Q: The target is a cell wall hydrolase SleB domain-containing protein from Hyphomicrobiales: MTGAYTTGNVVAASDKELWCLATAIYFEARGESYRGQVAVAQVVLNRVKDHRYPDTICGVVYQNQHRRNACQFSFACDGIPEVINDRTSWAQAQDIAAKFTNGELYLTEVADSTHYHATYVSPAWAPRMEKVTQIGLHVFYKFKRGWLFG

The starting binder is a nanobody, numbered sequentially along its chain: QVQLQESGGGLVQAGGSLRLSCAASGRNFNRITMGWFRQAPGKEREFVAAIEWVRGITYDADSVKGRFAISRDNAKNTVYLQMNSLKPEDTAVYYCAAEVEDLSVGFGGLEDYWGQGTQVTVSS

Predicted starting complex, target first:
């Protein structure tokens, strides 16, 4: 059995930060299992802790939104109004965001993953990173020790 | 994809200074880390200095610490290497390198790109 939930660290998060995390979960993972949605939340928070990325949740989720076609999450820059039409999925995204930042949810199998791709794609970058786990239709990765600049 | 354009290399006397520049261009990428490696004839390519784009954290190889300083200009998409107190052993081809994210896929992954190199020659 993989994917057991454990307790994680509490992350102080404003209402705005919680909204940003819930937005990422909703638009990136609402069709995934509960565990898949928690995994996306964990990737976002792992990036916040990683010095390569912005140090806020909103900063990570909307990174480069002012640059055309350069956003980390496509929904942030696709030019389509982001409308929350599925209130059940939204409520779940908000609940996961709150629980994750309160330290109630953590996936040991996802660990410090910062990247993922769908199982049915083969990105050129994947062999250059360390595969960590698969949850549903997503494969999760982290930086290799000794990547280009160490 | 991403192109890296180096400039600023040349011939300089020992004790002198040079400033290398590396401009990144392309579409659908986010810079993670940019920096410099160097390779002297008959030697393996070695790390010189790097800067993490978002927070500006810098790293220097021990051999250049205190003499070289890396910096960036976000508006120009350019990283700089200020080389002071140059020594003949700093003679090498200097390569700009970048770790970038491919933004054409959701939570994209890292790719690395290299410039063509610029010669730095330090004479006695």

A: Every structure and binding outcome here is predicted, not measured.

Q: The first variant is G35L+R55K, in the binder's CDR1 and CDR2. Neither old residue has known contacts, because the start has no reliable pose. Is it worth pursuing for binding?

A: No, it is predicted to bind worse. It also lacks a reliable pose, so contacts cannot explain why. The start remains the running best.

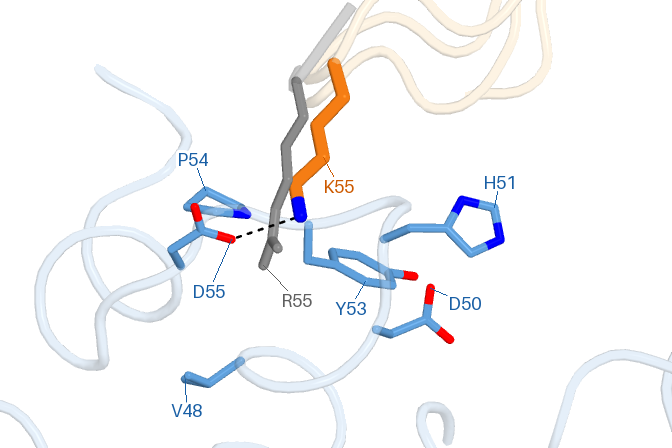
R55K near target D50, H51 and D55, with the old side chain gray, the new one orange and target residues blue. Only one of the repeated predictions is pictured each time, with dashes for its possible hydrogen bonds; the text goes by what most predictions agree on, which may be fewer bonds.

Q: Does T33I+R55N, again at CDR1 and CDR2 positions with no known contacts, reduce binding?

A: Yes, predicted binding falls, and the pose stays uncertain. Both variants remove binder R55, but neither isolates that edit.

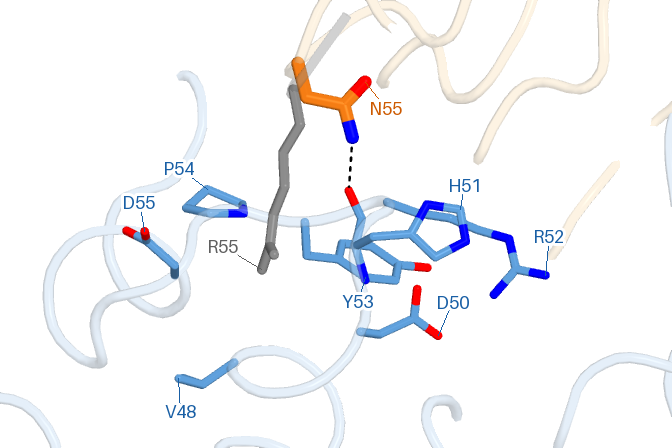
R55N near target H51, Y53 and D55.

Q: L103V shortens a CDR3 side chain with no known partner. Is it an upgrade or a downgrade?

A: A predicted upgrade, and the new running best. A credible pose emerges, with V103 against target A70 and Q72. The shorter valine probably fits this loop where leucine did not.

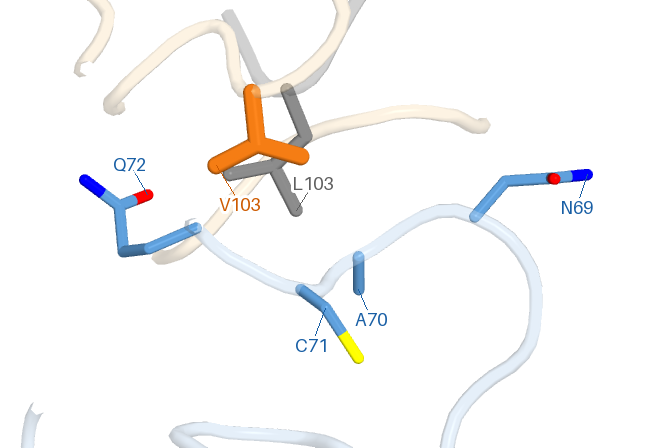
L103V beside target A70, C71 and Q72.

Q: Next is T33V+E52I+E99F, one edit per CDR. T33 touches target F149, E52 hydrogen-bonds to target H51, and E99 to target W147 and the backbone of L148 and F149. Is it worth pursuing?

A: Yes, it is predicted to bind better and becomes the running best. V33 rests on target L148 and F149, I52 on H51, R52 and F149, and F99 on L148. Hydrogen bonds are lost, but the target's greasy tail plausibly prefers nonpolar neighbours. The edits share the credit.

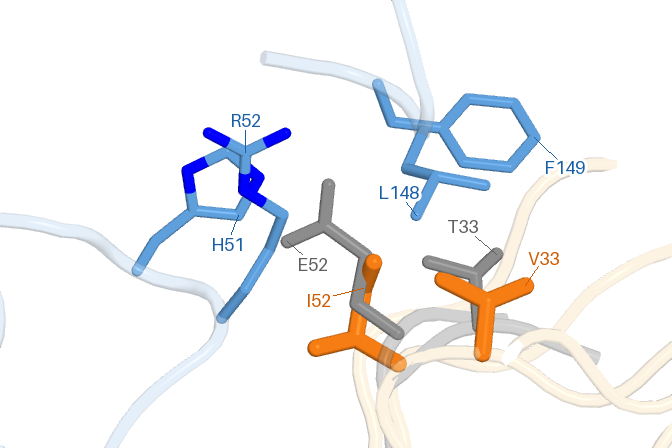
E52I and T33V with target H51, R52, L148 and F149.

Q: R55 hydrogen-bonds to the target backbone at D50, H51 and Y53, while CDR3's G106 only grazes target Q72, Y116 and H117. Does R55Y+G106L reduce binding?

A: No, predicted binding holds, and the running best stays. In a shifted pose, Y55 lies against target P54 and hydrogen-bonds to D55, while L106 reaches target E28. The new contacts seem to offset those lost.

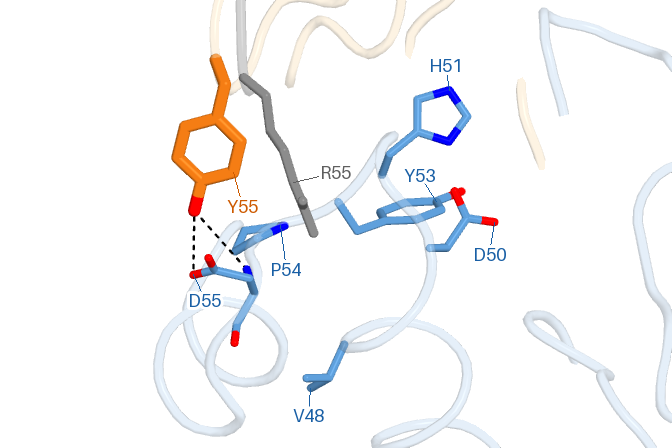
R55Y with target H51, P54 and D55.

Q: In CDR1, R27 brushes target N69, and N28 pairs backbones with it. CDR3's E101 forms a salt bridge with target R47 and hydrogen bonds with Y53 and H115. Is R27S+N28Y+E101D an upgrade or a downgrade?

A: An upgrade in the prediction, so it becomes the running best. S27 has no steady partner, while Y28 keeps the backbone bond and adds packing against target N69. D101 keeps the glutamate's bonds and also presses on target H115. A snugger fit at either site could explain the gain.

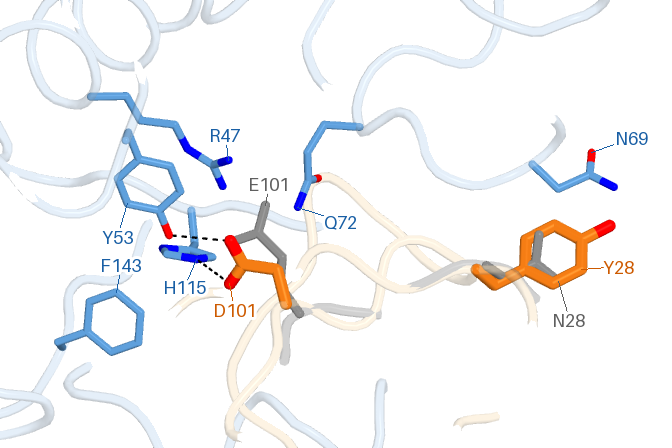
E101D and N28Y with target R47, Y53, N69 and H115.

Q: CDR3's F107 nestles among target V43, R47, Q72, F73 and Y116, pairing backbones with Y116. Is F107H worth pursuing?

A: No, it is expected to bind worse. The pose moves, and H107 only skims the target, losing both the packing and the backbone bond. This largely hydrophobic pocket probably suits phenylalanine better than a smaller, polar ring.

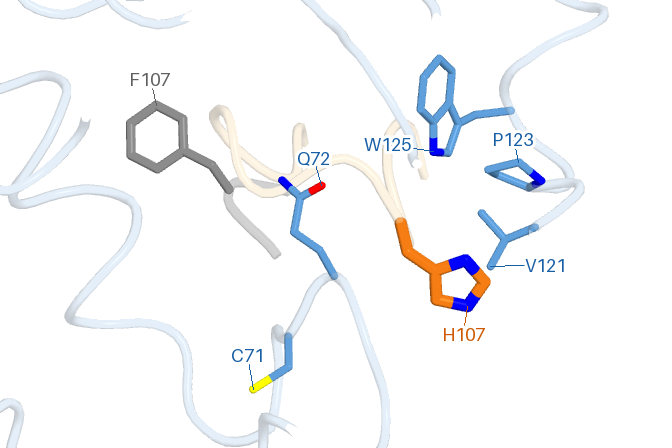
F107H near target C71, Q72 and W125, with the old binder laid onto the new pose.

Q: F29's backbone bonds to target R67, A50 in CDR2 touches target F149, and G106 makes only glancing contact. Does F29R+A50R+G106R reduce binding?

A: Yes, the prediction is weaker. R29's backbone bonds to target N64, R50 bonds to the target's tail backbone, and R106 forms a salt bridge with target E28. But the pose shifts, and binder V33 and I52 leave target F149. The polar gains may not repay that lost packing.

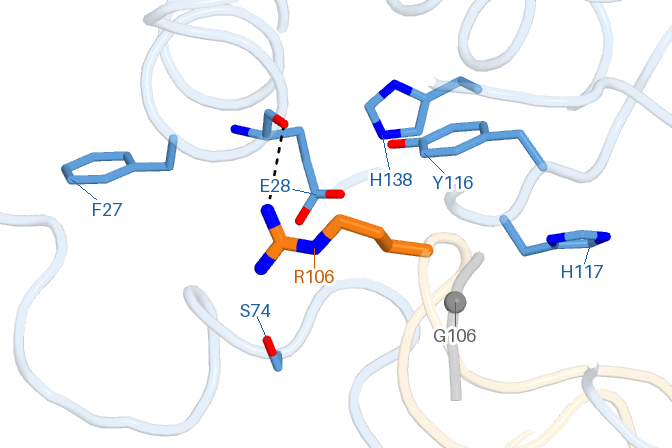
G106R with target E28, Y116 and H117.

Q: S27 has no steady contact. Is S27G an upgrade or a downgrade?

A: Neither; it is a predicted sideways move and is not kept. Glycine finds no partner either, suggesting this position contributes little directly.

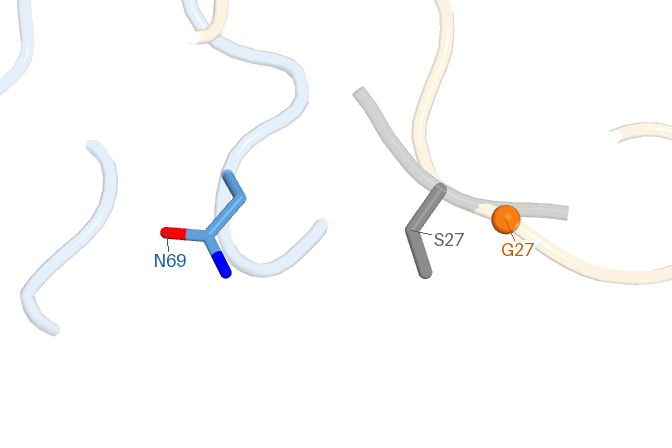
S27G near target N69.

Q: I52 touches target H51, R52 and F149, V103 touches A70 and Q72, and G108's backbone bonds to target H115. Is I52Q+V103H+G108T worth pursuing?

A: No, it is predicted to bind far worse, and no reliable pose remains. Two nonpolar side chains turn polar and a glycine gains bulk, so poorer packing or crowding could be responsible.

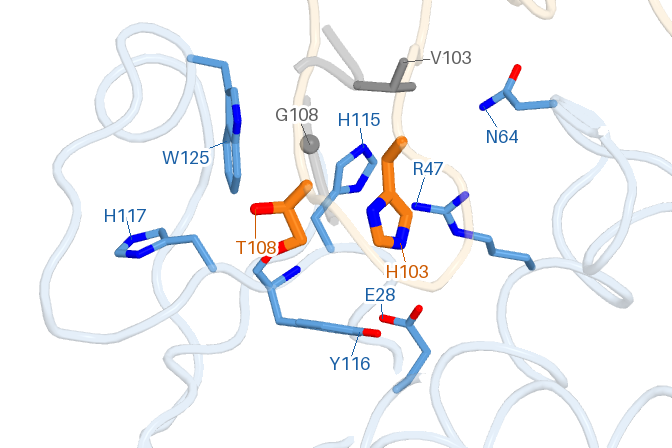
V103H and G108T near target R47, N64, H115 and Y116.

Q: CDR3's V105 sits against target V121 and P123, and its backbone bonds to W125. Does V105I reduce binding?

A: Yes, modelled binding drops. I105 has no steady contact, and binder G108 loses its bond to target H115, although binder L110 gains contacts. One extra carbon seems enough to unseat this stretch of loop.

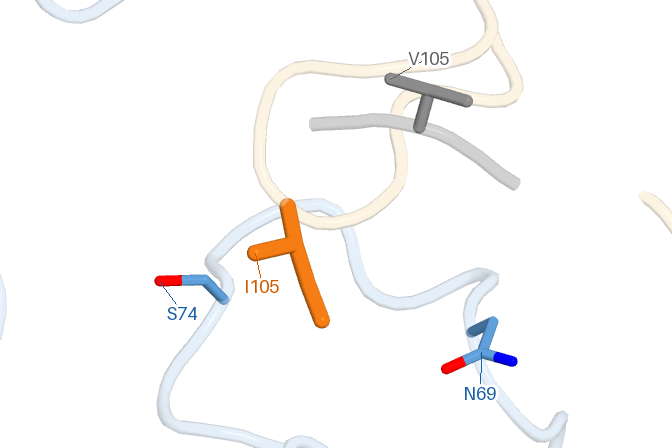
V105I with target N69 and S74, the old binder laid onto the new pose.

Q: CDR1's N30 hydrogen-bonds to target Q63 and N64 and leans on Q63. Is N30S an upgrade or a downgrade?

A: A predicted upgrade, carried forward as the running best. Serine keeps those hydrogen bonds with less bulk, and in CDR3, binder E111 gains contact with target W125. The smaller residue may let the binder settle better, though that distant effect has no obvious cause.

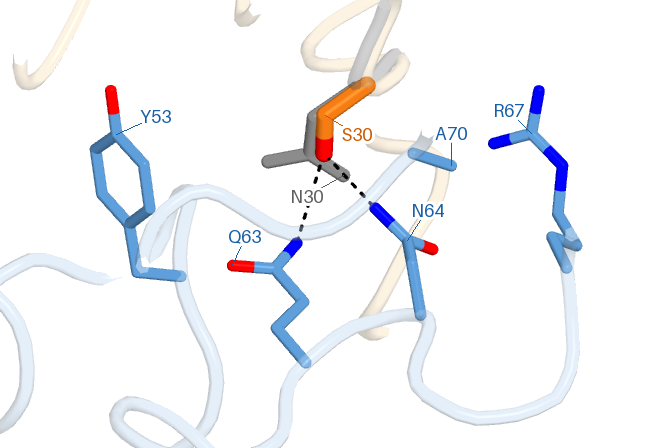
N30S with target Q63, N64 and R67.

Q: S30 bonds to target Q63 and N64, CDR3's D102 rests on target W125, and V103 on A70, C71 and Q72. Is S30N+D102S+V103S worth pursuing?

A: No, predicted binding is far worse. N30 touches target Q63 but bonds only to N64, S102 has no steady partner, and S103 merely grazes N64. Binder Y28 and F29 also lose their backbone bonds to the target. The serines probably offer too little packing surface, though neither is tested alone.

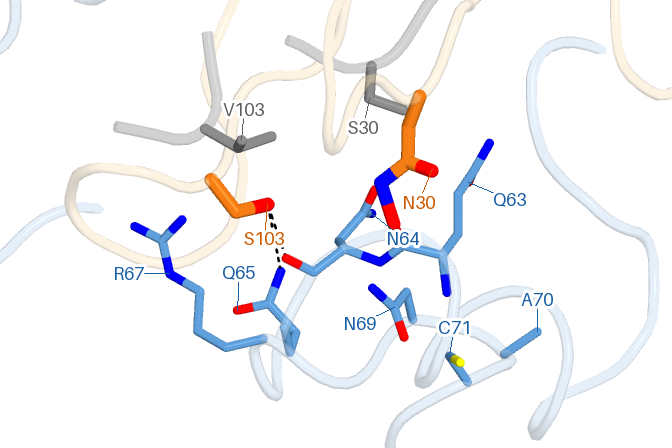
S30N and V103S with target Q63, N64, A70 and C71.

Q: CDR1's R31 sits near target R67, another positive charge. E111 touches target W125 and forms a salt bridge with R128. Does R31I+E111D reduce binding?

A: No, it is predicted to increase it, giving a new running best. I31 makes no steady contact but removes the like-charge pairing, while D111 gives up target W125 and keeps the salt bridge. Relief of repulsion is a plausible reason, but the edits are not separated.

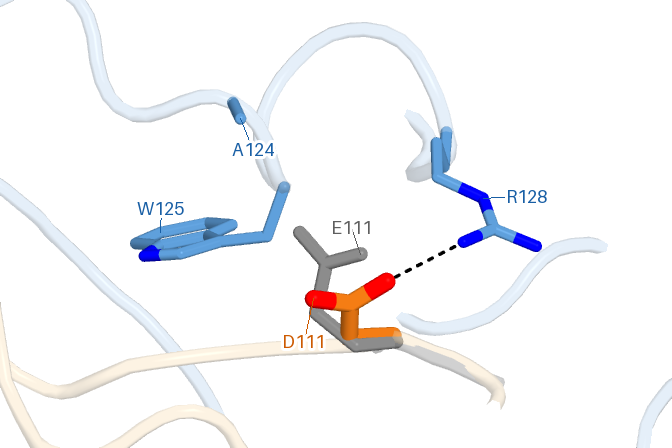
E111D with target W125 and R128.

Q: Y28 holds target N69, D101 bonds to target R47, Y53 and H115, and V103 rests on target A70, C71 and Q72. Is Y28S+D101N+V103Q an upgrade or a downgrade?

A: A large predicted downgrade. S28 lets go of target N69, Q103 slips from valine's site, and neutral N101 keeps Y53 but loses H115 and the R47 salt bridge. The missing charge probably matters, although the other losses may count as much.

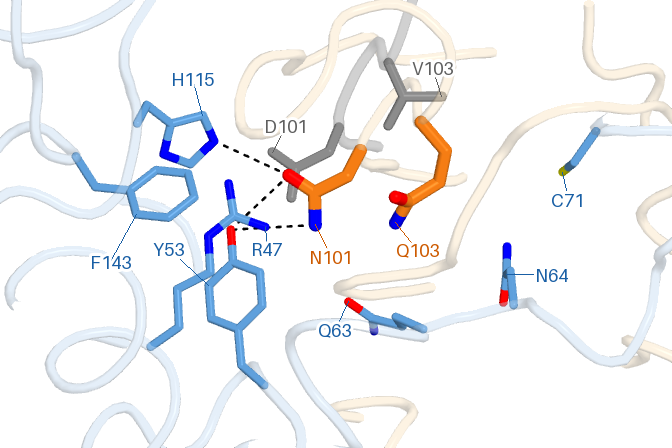
D101N and V103Q with target R47, Y53, N64 and H115.

Q: CDR3's G109 lightly touches target H115, W125 and M129, and D111 pairs with target R128. Is G109V+D111A worth pursuing?

A: No, it is expected to bind far worse. V109 meets target W125, but A111 cannot form the salt bridge. Binder D102 also leaves target W125, and G108 loses its bond to Q72. Both lost charge and loop crowding are plausible causes.

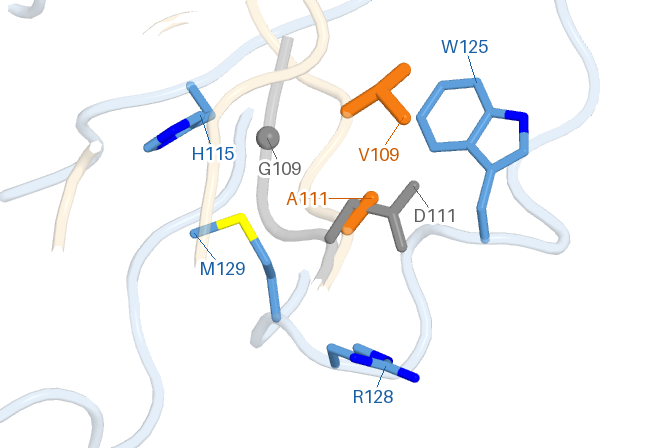
G109V and D111A with target H115, W125, R128 and M129.

Q: Does G109N alone, replacing that lightly touching glycine, reduce binding?

A: Yes, sharply in the prediction. N109 hardly reaches target W125, while binder D102 loses W125 and D101 loses its packing on target Y53. Glycine probably supplies a backbone shape or clearance that the loop needs.

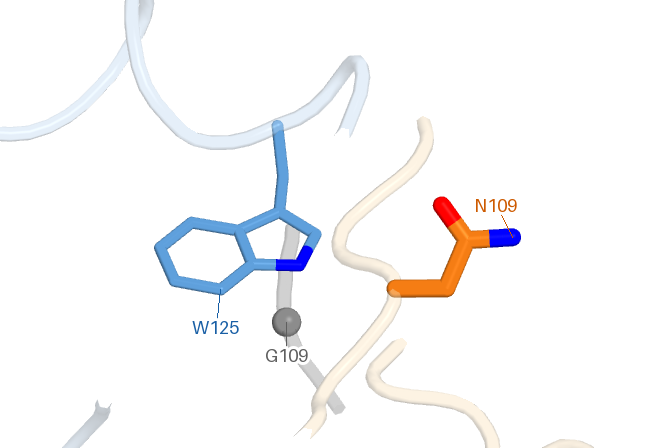
G109N near target W125, with the old binder laid onto the new pose.

Q: With F107 in its pocket and G109 skimming target W125, is F107W+G109Y an upgrade or a downgrade?

A: A large predicted downgrade. W107 touches the same pocket residues but trades the bond to target Y116 for one to Q72's backbone. Y109 lies against target P123 and W125, and binder D102 loses W125, as with every G109 replacement tried. Losing glycine could be enough, so tryptophan's own effect is unclear.

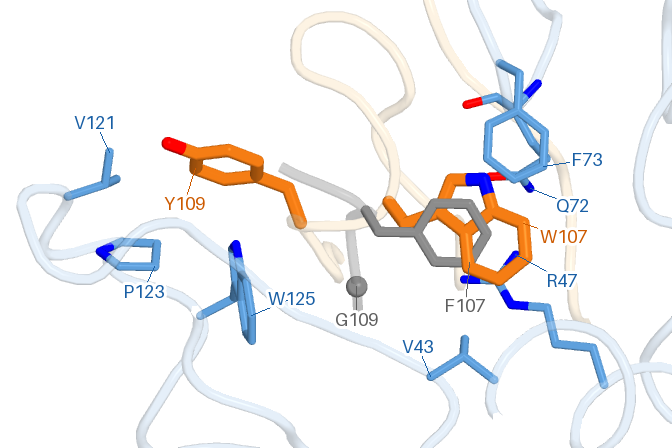
F107W and G109Y with target V43, F73, P123 and W125.

Q: Which design is best overall?

A: It carries R27S+N28Y+N30S+R31I+T33V+E52I+E99F+E101D+L103V+E111D, with a confident modelled interface and far better predicted binding than the start: QVQLQESGGGLVQAGGSLRLSCAASGSYFSIIVMGWFRQAPGKEREFVAAIIWVRGITYDADSVKGRFAISRDNAKNTVYLQMNSLKPEDTAVYYCAAFVDDVSVGFGGLDDYWGQGTQVTVSS

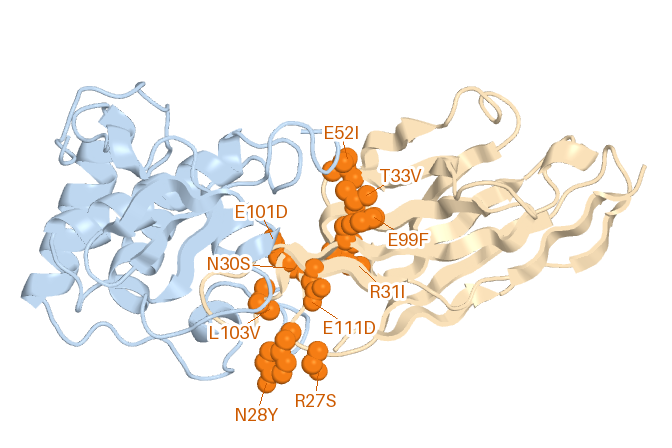
The final complex, with the target pale blue, the binder pale orange and side chains that differ from the start as orange spheres.

Q: What does this target want from a binder?

A: The predictions favor a closely fitted CDR3: phenylalanine at 107 in the pocket lined by target V43, F73 and Y116, valines at 103 and 105, and glycine at 109 and perhaps 108. They favor acidic side chains at 101, facing target R47, and at 111 and 112, facing target R128.

The target's L148 and F149 appear to want nonpolar cover, supplied by binder I32, V33, I52 and F99. In CDR1, binder Y28 and F29 make backbone bonds to target N69 and R67, and a small serine at 30 suits Q63 and N64. Binder R55 bonds to the target backbone around H51, though tyrosine is tolerated there alongside G106L.

The predictions discourage replacing G109, enlarging V105 or putting histidine at 107. Less certainly, since these edits come in groups, they argue against polar residues at 103, removing the acids at 101 or 111, and a positive charge beside target R67.